# Design review: a minibinder for a Hint domain protein

The target was a Hedgehog/Intein (Hint) domain-containing protein from Alphaproteobacteria, possibly a single domain of the full protein.

Target sequence: MPILDIFDDHHNGLTGPICGGFDVTPDDATDLPQMTRGVMVGSVGDVAVVLKSGDAITLPALSPGVIYPVRITRVLATGTTASGIKGLI

Starting binder sequence: GKIYIFEIGNYNVKLEINEFPKFKMVTIKARRKDDTDESNWIELGGIFVEDDYEETEELALEFVEPYKKENPELYEVMKKAIKMAVELVKQ

A model of the two together, with the target as the first chain:
Amino acid sequence: MPILDIFDDHHNGLTGPICGGFDVTPDDATDLPQMTRGVMVGSVGDVAVVLKSGDAITLPALSPGVIYPVRITRVLATGTTASGIKGLI
Amino acid sequence: GKIYIFEIGNYNVKLEINEFPKFKMVTIKARRKDDTDESNWIELGGIFVEDDYEETEELALEFVEPYKKENPELYEVMKKAIKMAVELVKQ
């Protein structure tokens, strides 16, 4: 008999968009495992990215504790000064 | 970039719009309306808009929803600021 599932729909409520995320290692040559819907940083800094459109831009001076809604396919090592970067899905 | 300051509830909200060739960036900061110390602006969020204004607004509003219970006053300020930011970049 399996252990009772205490995380049914009534107990878990809504799973919001912030439930999905992954740690980012900036890499000029490698796409993220998934396109983001948001990004966060652990330290103040710039995050150089490739957007859904394919354009390369730098998101300047991002702040910890803020969720930035943005569709990103890659985080570049060149130009990124922030640390603790998380991609949200 | 262009700076807009609005009073929303008990906060002054500062929106700064920076335009780039293929996108616009809006930084959203707030400070209590009775506070005059420039170092007390707190960044609430930022949005990066290409040409999909409605998707950008929807996504931004989704990310604010989890804060509704924790800080309902600021949650309402953030929602209004996001909507104003999107309207300004459409101009």
């Amino acid at each position: 008999m399996p252990i009772l599932d205490i995380f049914d729909d009534h107990h878990n409520g809504l799973t919001g968009p912030i439930c999905g995320g992954f740690d980012v290692t900036p890499d000029d040559a490698t796409d993220l495992p998934q396109m983001t819907r948001g990004v966060m940083v652990g330290s103040v800094g710039d995050v150089a990215v490739v957007l859904k459109s394919g354009d390369a831009i730098t998101l300047p001076a991002l702040s910890p504790g803020v969720i930035y809604p943005v569709r990103i396919t890659r985080v570049l090592a060149t130009g990124t000064t922030a640390s603790g970067i998380k991609g949200l899905i | 970039g262009k700076i807009y300051i609005f009073e929303i509830g008990n906060y002054n909200v500062k929106l700064e719009i920076n335009e780039f060739p293929k996108f616009k960036m809006v930084t959203i900061k707030a400070r209590r309306k009775d506070d005059t110390d420039e170092s007390n602006w707190i960044e609430l969020g930022g949005i990066f808009v290409e040409d999909d204004y409605e998707e950008t607004e929807e996504l931004a509003l989704e990310f604010v929803e989890p804060y509704k219970k924790e800080n309902p006053e600021l949650y309402e300020v953030m929602k209004k600021a996001i909507k104003m930011a999107v309207e300004l970049v459409k101009q």

Every structure and outcome here came from structure prediction, and no binding was measured.

## L44I

The first variant replaced Leu44, on the binder's fourth strand, with its isomer isoleucine. The leucine had only grazed target Val66. Due to L44I, the predicted interaction was reinforced, and this variant became the running best.

The binder settled into a different pose, in which Ile44 had no lasting contact with the target. The gain was therefore probably indirect. Isoleucine branches close to the backbone and suits β-strands, so it may have helped to position this part of the sheet.

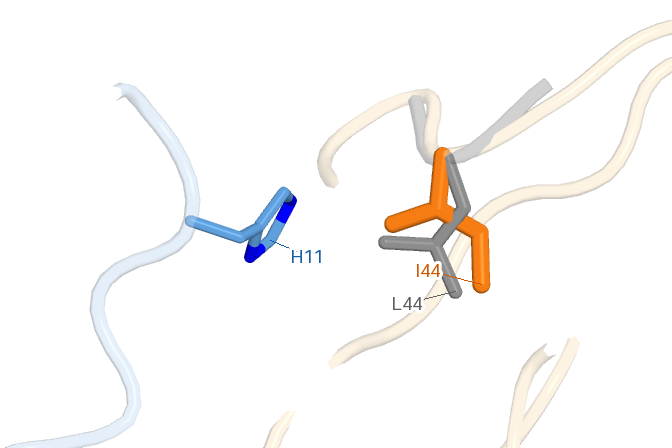
L44I near target His11, with the old binder laid onto the new pose, the old side chain in gray, the new one in orange and target residues in blue. Throughout, dashed lines are the polar contacts of just the one model drawn; the text counts only contacts that most of the models share.

## I44F

The binder's Ile44, which had no stable partner on the target, was next changed to phenylalanine. Incorporating I44F was predicted to reduce affinity sharply, so isoleucine stayed.

Phe44 only brushed target Val66, the pose moved, and binder Ala60 lost its packing against target Pro69. The ring may have been too bulky to fit without displacing the binder.

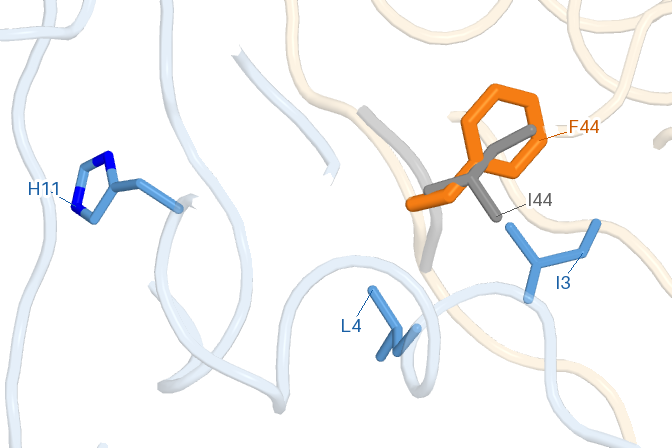
I44F, shown with target Ile3, Leu4 and His11.

## I44A

This variant cut the same Ile44 back to alanine. The I44A variant was predicted to bind the target worse than the running best and was set aside.

Ala44 skimmed target Val66. Binder Tyr67 gained packing on target Leu4, but binder Glu43 lost its hydrogen bond to target Tyr68. Since leucine, phenylalanine and alanine all fell short, the position seemed to depend on isoleucine's particular shape more than on size alone.

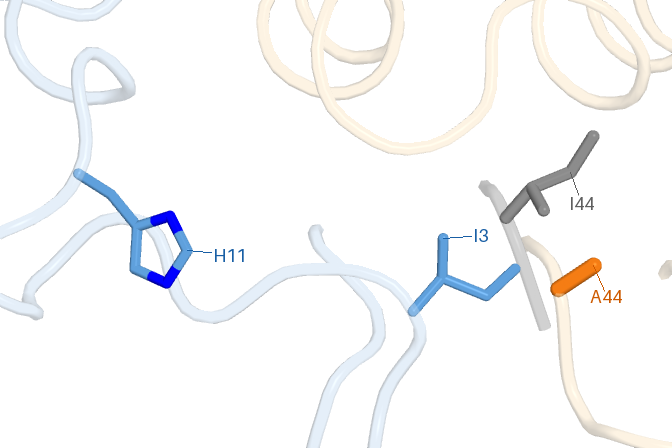
I44A, shown with target Ile3 and His11.

## E43M + E62Q

Two binder glutamates were changed together. Glu43, on the fourth strand, had hydrogen-bonded to target Ser63 and Tyr68 and rested against Val66. Glu62, on the first helix, had formed a salt bridge with target Arg37. E43M + E62Q rendered the binder far less potent in the prediction, and neither change was kept.

No reliable pose emerged, so there were no new contacts to read. Methionine is a poor hydrogen-bonding partner and glutamine cannot form a salt bridge, which put two polar links at risk at once. Their separate effects were unknown.

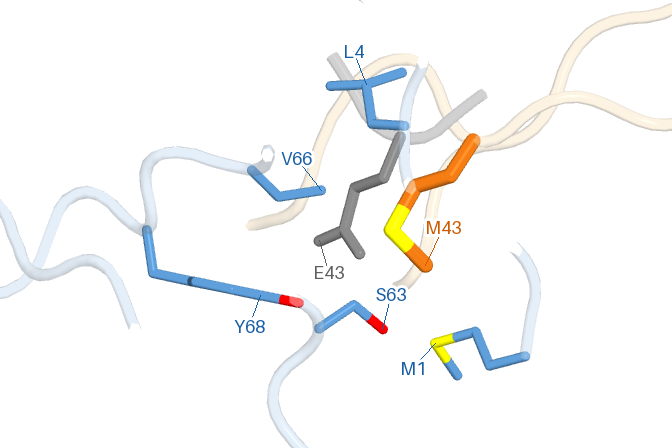
E43M, shown with target Met1, Leu4, Ser63, Val66 and Tyr68.

## L59I

Leu59, on the binder's first helix, had packed against target Arg37 and Pro69 and was changed to isoleucine. Due to L59I, the modelled interaction was severely undermined, and leucine was retained.

Ile59 touched the same two residues, so the contacts did not explain the loss. One possibility was that branching near the backbone, welcome in a strand, fitted poorly in this helix.

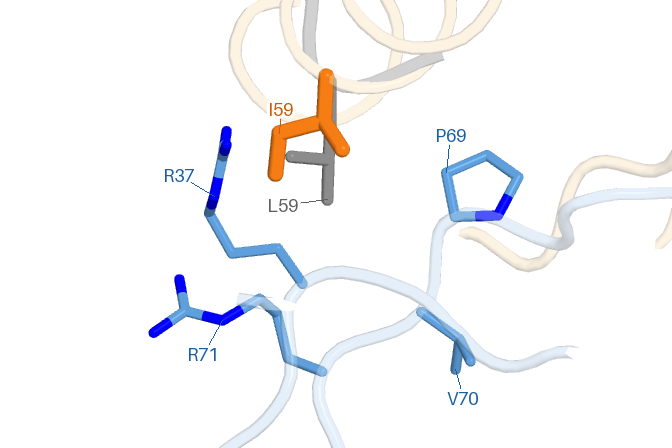
L59I, shown with target Arg37, Pro69, Val70 and Arg71.

## F23L

Phe23, on the binder's third strand, had lain against target Ile57. This variant put leucine in its place. Incorporating F23L was expected to reduce affinity, and the running best stood.

Leu23 still reached target Ile57, but the pose changed. Binder Phe48 gained packing on target Val70, while binder Lys22 lost its packing on target Asp55. The broad, flat ring probably seated this edge of the binder better than a smaller aliphatic group did.

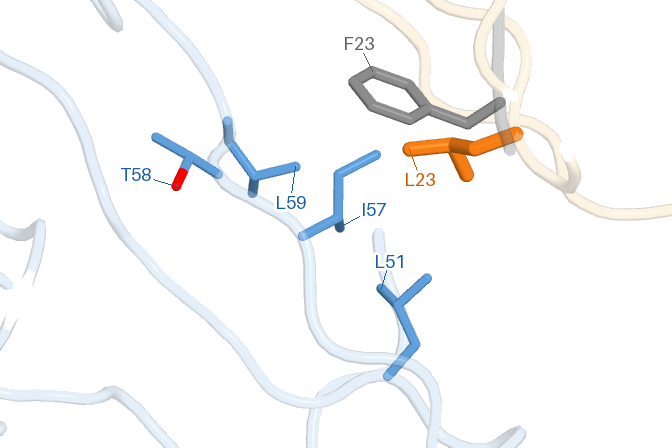
F23L, shown with target Leu51, Ile57, Thr58 and Leu59.

## E50A

The binder's loop residue Glu50 was changed to alanine. It had packed on target Leu51 and hydrogen-bonded to Ser53, while lying close to the like charge of Asp55. The E50A variant was predicted to bind the target about as well as the running best, which kept its glutamate.

Ala50 made only glancing contact with target Leu51. Elsewhere, binder Phe23 gained packing on target Pro60, and binder Glu55 and Leu59 did so on target Arg71. These gains and the relief of charge repulsion may have offset the lost hydrogen bond and packing.

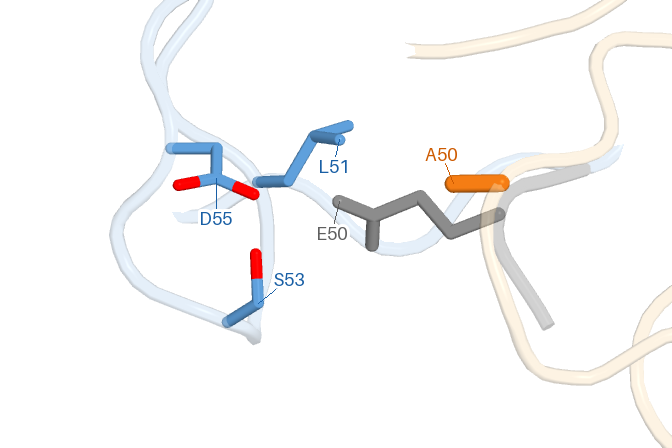
E50A, shown with target Leu51, Ser53 and Asp55.

## E70L

Glu70, on the binder's first helix, had lightly touched target Ile6 and was changed to leucine. E70L rendered the binder less potent by prediction and was not carried forward.

Leu70 found no persistent contact with the target. The change likely traded a well-solvated charge for exposed hydrophobic surface, with no packing in return.

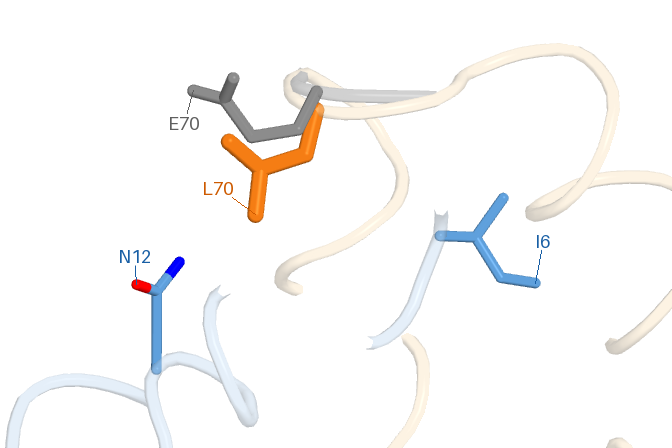
E70L, shown with target Ile6 and Asn12.

## F23M

The binder's Phe23, the partner of target Ile57, was changed to methionine. Due to F23M, the computed interaction was undermined, so phenylalanine remained.

Met23 packed on both Ile57 and Leu59 of the target, and binder Phe20 gained contact with target Pro60. Wider contact did not make a better design. Together with the leucine result, this suggested that the site preferred a rigid ring to a more flexible chain.

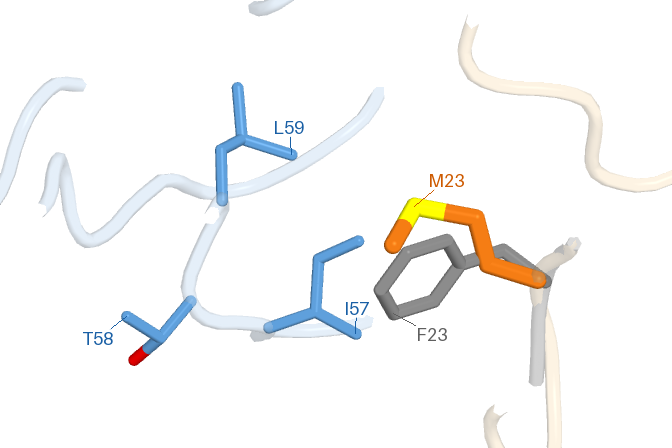
F23M, shown with target Ile57, Thr58 and Leu59.

## A60W

Ala60, on the binder's first helix, had packed against target Pro69 and was changed to tryptophan. Incorporating A60W was predicted to reduce affinity, and alanine was kept.

Trp60 also packed on target Pro69, while the binder shifted and its Glu55 gained packing on target Arg71. Aromatic rings often stack well on proline, but this one may have been too large for a space that alanine already filled.

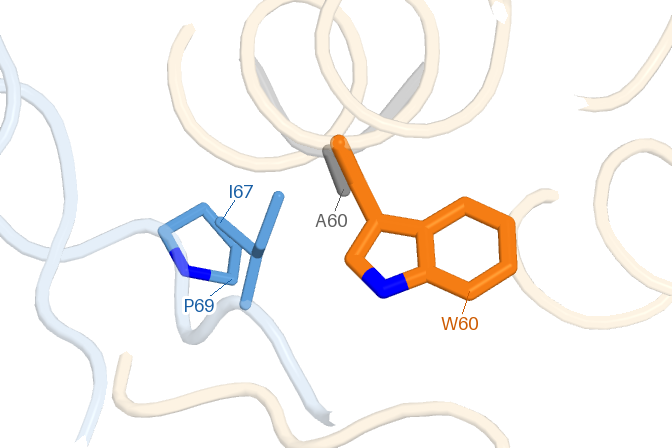
A60W, shown with target Ile67 and Pro69.

## M25I + G46L

Met25, on the binder's third strand, had packed on target Pro60. Gly46, on the fourth strand, had lightly touched the target's stretch from Val66 to Pro69. They became isoleucine and leucine, respectively. The M25I + G46L variant was predicted to bind the target far worse and was dropped.

The complex had no dependable pose. A glycine so close to several target residues may leave no room for a side chain, making a leucine clash plausible. The change at position 25 could equally have contributed, since neither was tested alone.

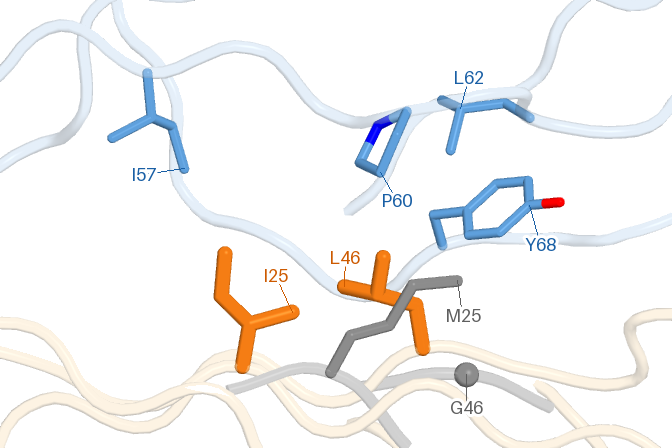
G46L and M25I, shown with target Ile57, Pro60, Leu62 and Tyr68.

## F23Y + I44Y

Tyrosine replaced both binder Phe23, which had packed on target Ile57, and binder Ile44, which had no firm target contact. F23Y + I44Y rendered the modelled binder less potent, leaving the running best unchanged.

Tyr23 still packed on target Ile57 and added a hydrogen bond to the backbone of target Thr58. Tyr44 barely reached target Val66, and the pose moved. The earlier phenylalanine result made a ring at position 44 the natural suspect, but the value of Tyr23 alone remained open.

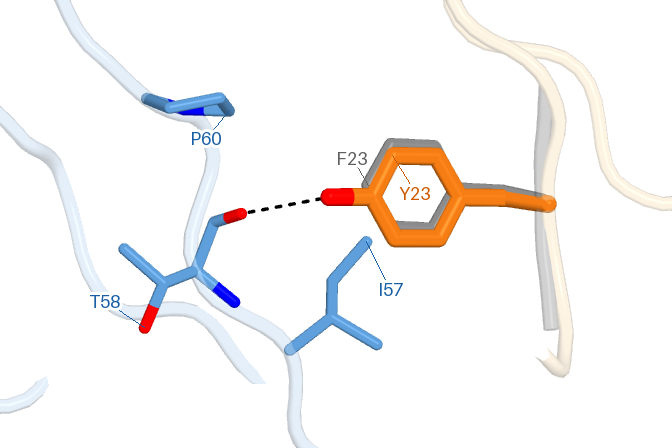
F23Y, shown with target Ile57, Thr58 and Pro60.

## E43Q

The binder's Glu43, hydrogen-bonded to target Ser63 and Tyr68 and packed on Val66, was changed to glutamine. Due to E43Q, the predicted interaction was reinforced. The new running best carried L44I + E43Q.

Gln43 preserved all of those contacts. Binder Phe20 also gained packing on target Pro60, as did binder Leu59 on target Arg71. The partners of position 43 were uncharged, so a neutral amide could probably supply the hydrogen bonds at a lower cost of shedding water than a carboxylate.

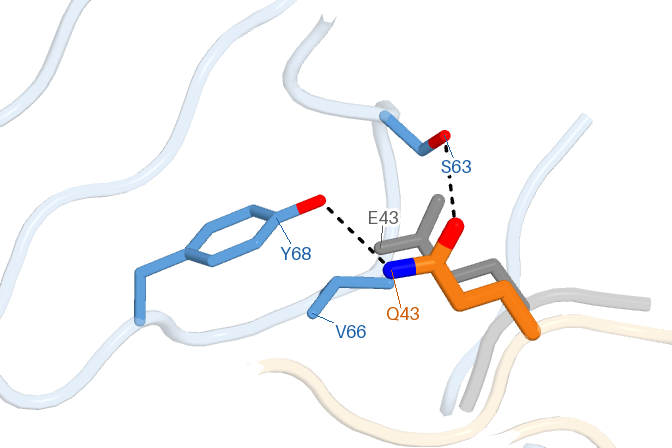
E43Q, shown with target Ser63, Val66 and Tyr68.

## Q43M + Y67F

The binder's Gln43, with its bonds to target Ser63 and Tyr68 and packing on Val66, became methionine. Tyr67, on the binder's first helix and without a regular target contact, became phenylalanine. Incorporating Q43M + Y67F was expected to reduce affinity greatly, and both changes were discarded.

Met43 kept the packing on target Val66 but lost both hydrogen bonds, and Phe67 made no lasting contact. The missing bonds were the likeliest cause, consistent with the earlier Met43 variant, although methionine was never tested there by itself.

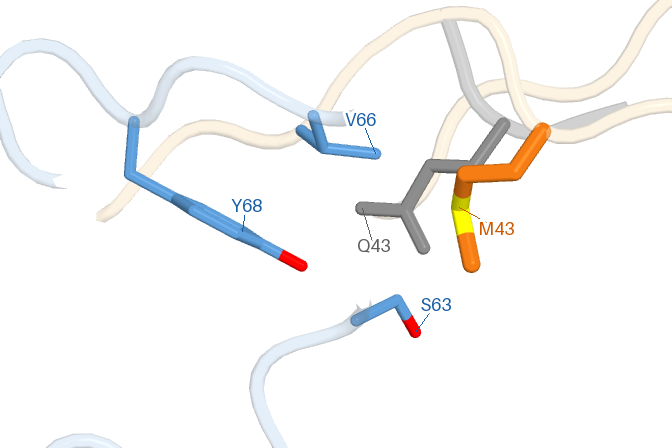
Q43M, shown with target Ser63, Val66 and Tyr68.

## F20Y + E62Y

Phe20, on the binder's second strand, had packed on target Pro60, and binder Glu62 had formed a salt bridge with target Arg37. Both became tyrosine. The F20Y + E62Y variant was predicted to bind the target better and became the running best, with L44I + E43Q retained.

Tyr20 stayed on target Pro60, and Tyr62 packed against target Arg37. Binder Leu59 gained contact with target Val70, while binder Glu55 lost its salt bridge to target Arg71. An aromatic ring can lie favorably along arginine, which may have made up for the lost charge pair at position 62. Neither change could be credited alone.

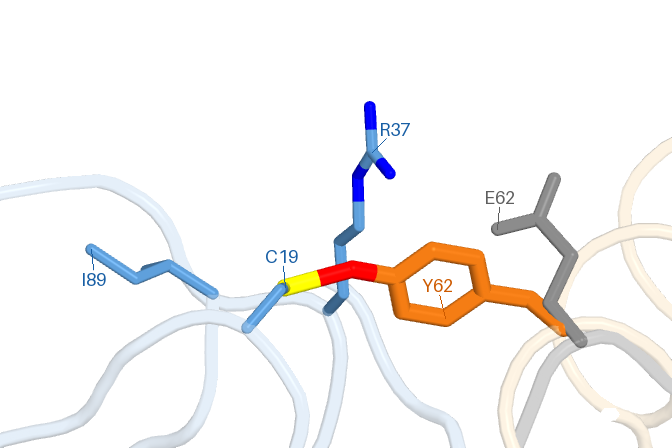
E62Y, shown with target Cys19, Arg37 and Ile89.

## M78R

Met78, on the binder's second helix, had no sustained contact with the target and was changed to arginine. M78R rendered the binder less potent in the prediction, so methionine stayed.

Arg78 did not engage the target either, yet the pose moved. Binder Glu55 regained its salt bridge to target Arg71, but binder Tyr11, Ile42 and Ile44 lost their packing on target Ile6, Leu4 and Phe7, respectively. The charge may have disturbed the binder's own packing and loosened its hold on that helical part of the target.

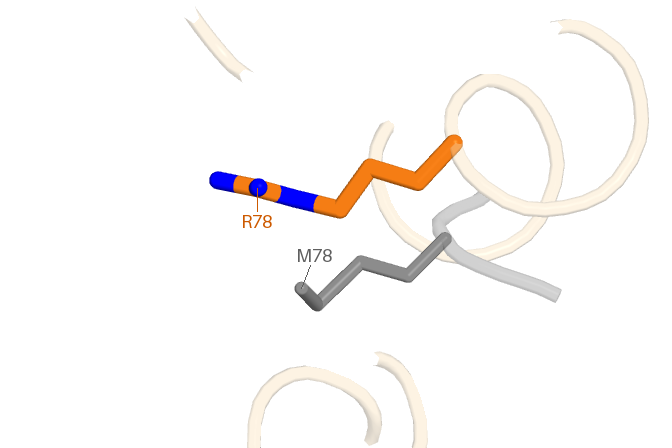
M78R, with no target residue close enough to be drawn.

## The final design

The best design overall combined F20Y + E43Q + L44I + E62Y. It was predicted to bind far better than the starting design, and its interface was modelled with confidence.

Final binder sequence: GKIYIFEIGNYNVKLEINEYPKFKMVTIKARRKDDTDESNWIQIGGIFVEDDYEETEELALYFVEPYKKENPELYEVMKKAIKMAVELVKQ

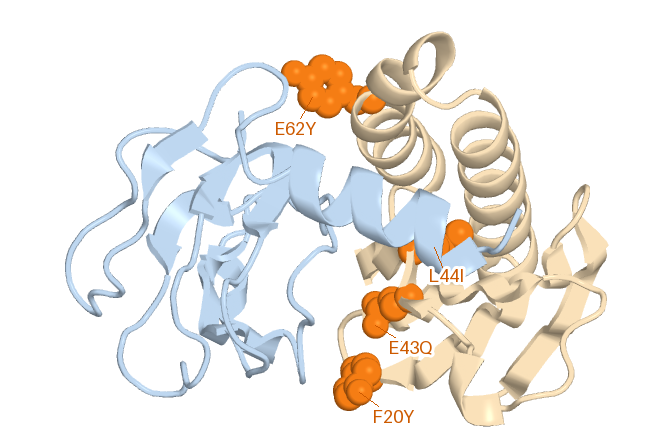
The whole final complex, with the target in pale blue, the binder in pale orange and the side chains that differ from the start as orange spheres.

## What the predictions favored for this target

The predictions favored broad hydrophobic coverage. Binder Phe48 lay on target Leu59, Pro60, Leu62 and Tyr68, and binder Phe63 on target Arg37, Gly38, Ile67, Pro69 and Leu88. Binder Tyr11, Ala30, Ile42, Ile44, Tyr67 and Leu74 covered the target's helical residues from Ile3 to Leu14. Of these binder positions, only 44 was varied alone, and isoleucine was the best residue tried there.

Around target Pro69, the predictions preferred leucine at binder position 59 and a small residue at 60, and offered no support for enlarging Gly46. Against target Ile57, they preferred phenylalanine at binder position 23 to leucine or methionine. Target Ser63 and Tyr68 were best served by a neutral hydrogen-bonding side chain, glutamine, at binder position 43. Tyrosines at binder positions 20 and 62, facing target Pro60 and Arg37, were favored as a pair, while position 50 tolerated alanine.

The predictions argued against large rings at binder positions 44 and 60, isoleucine at 59, leucine at 70, arginine at 78 and, less certainly, methionine at 43. Overall, they favored side chains that fitted the space and preserved the existing hydrogen bonds, and an added contact was no guarantee of improvement.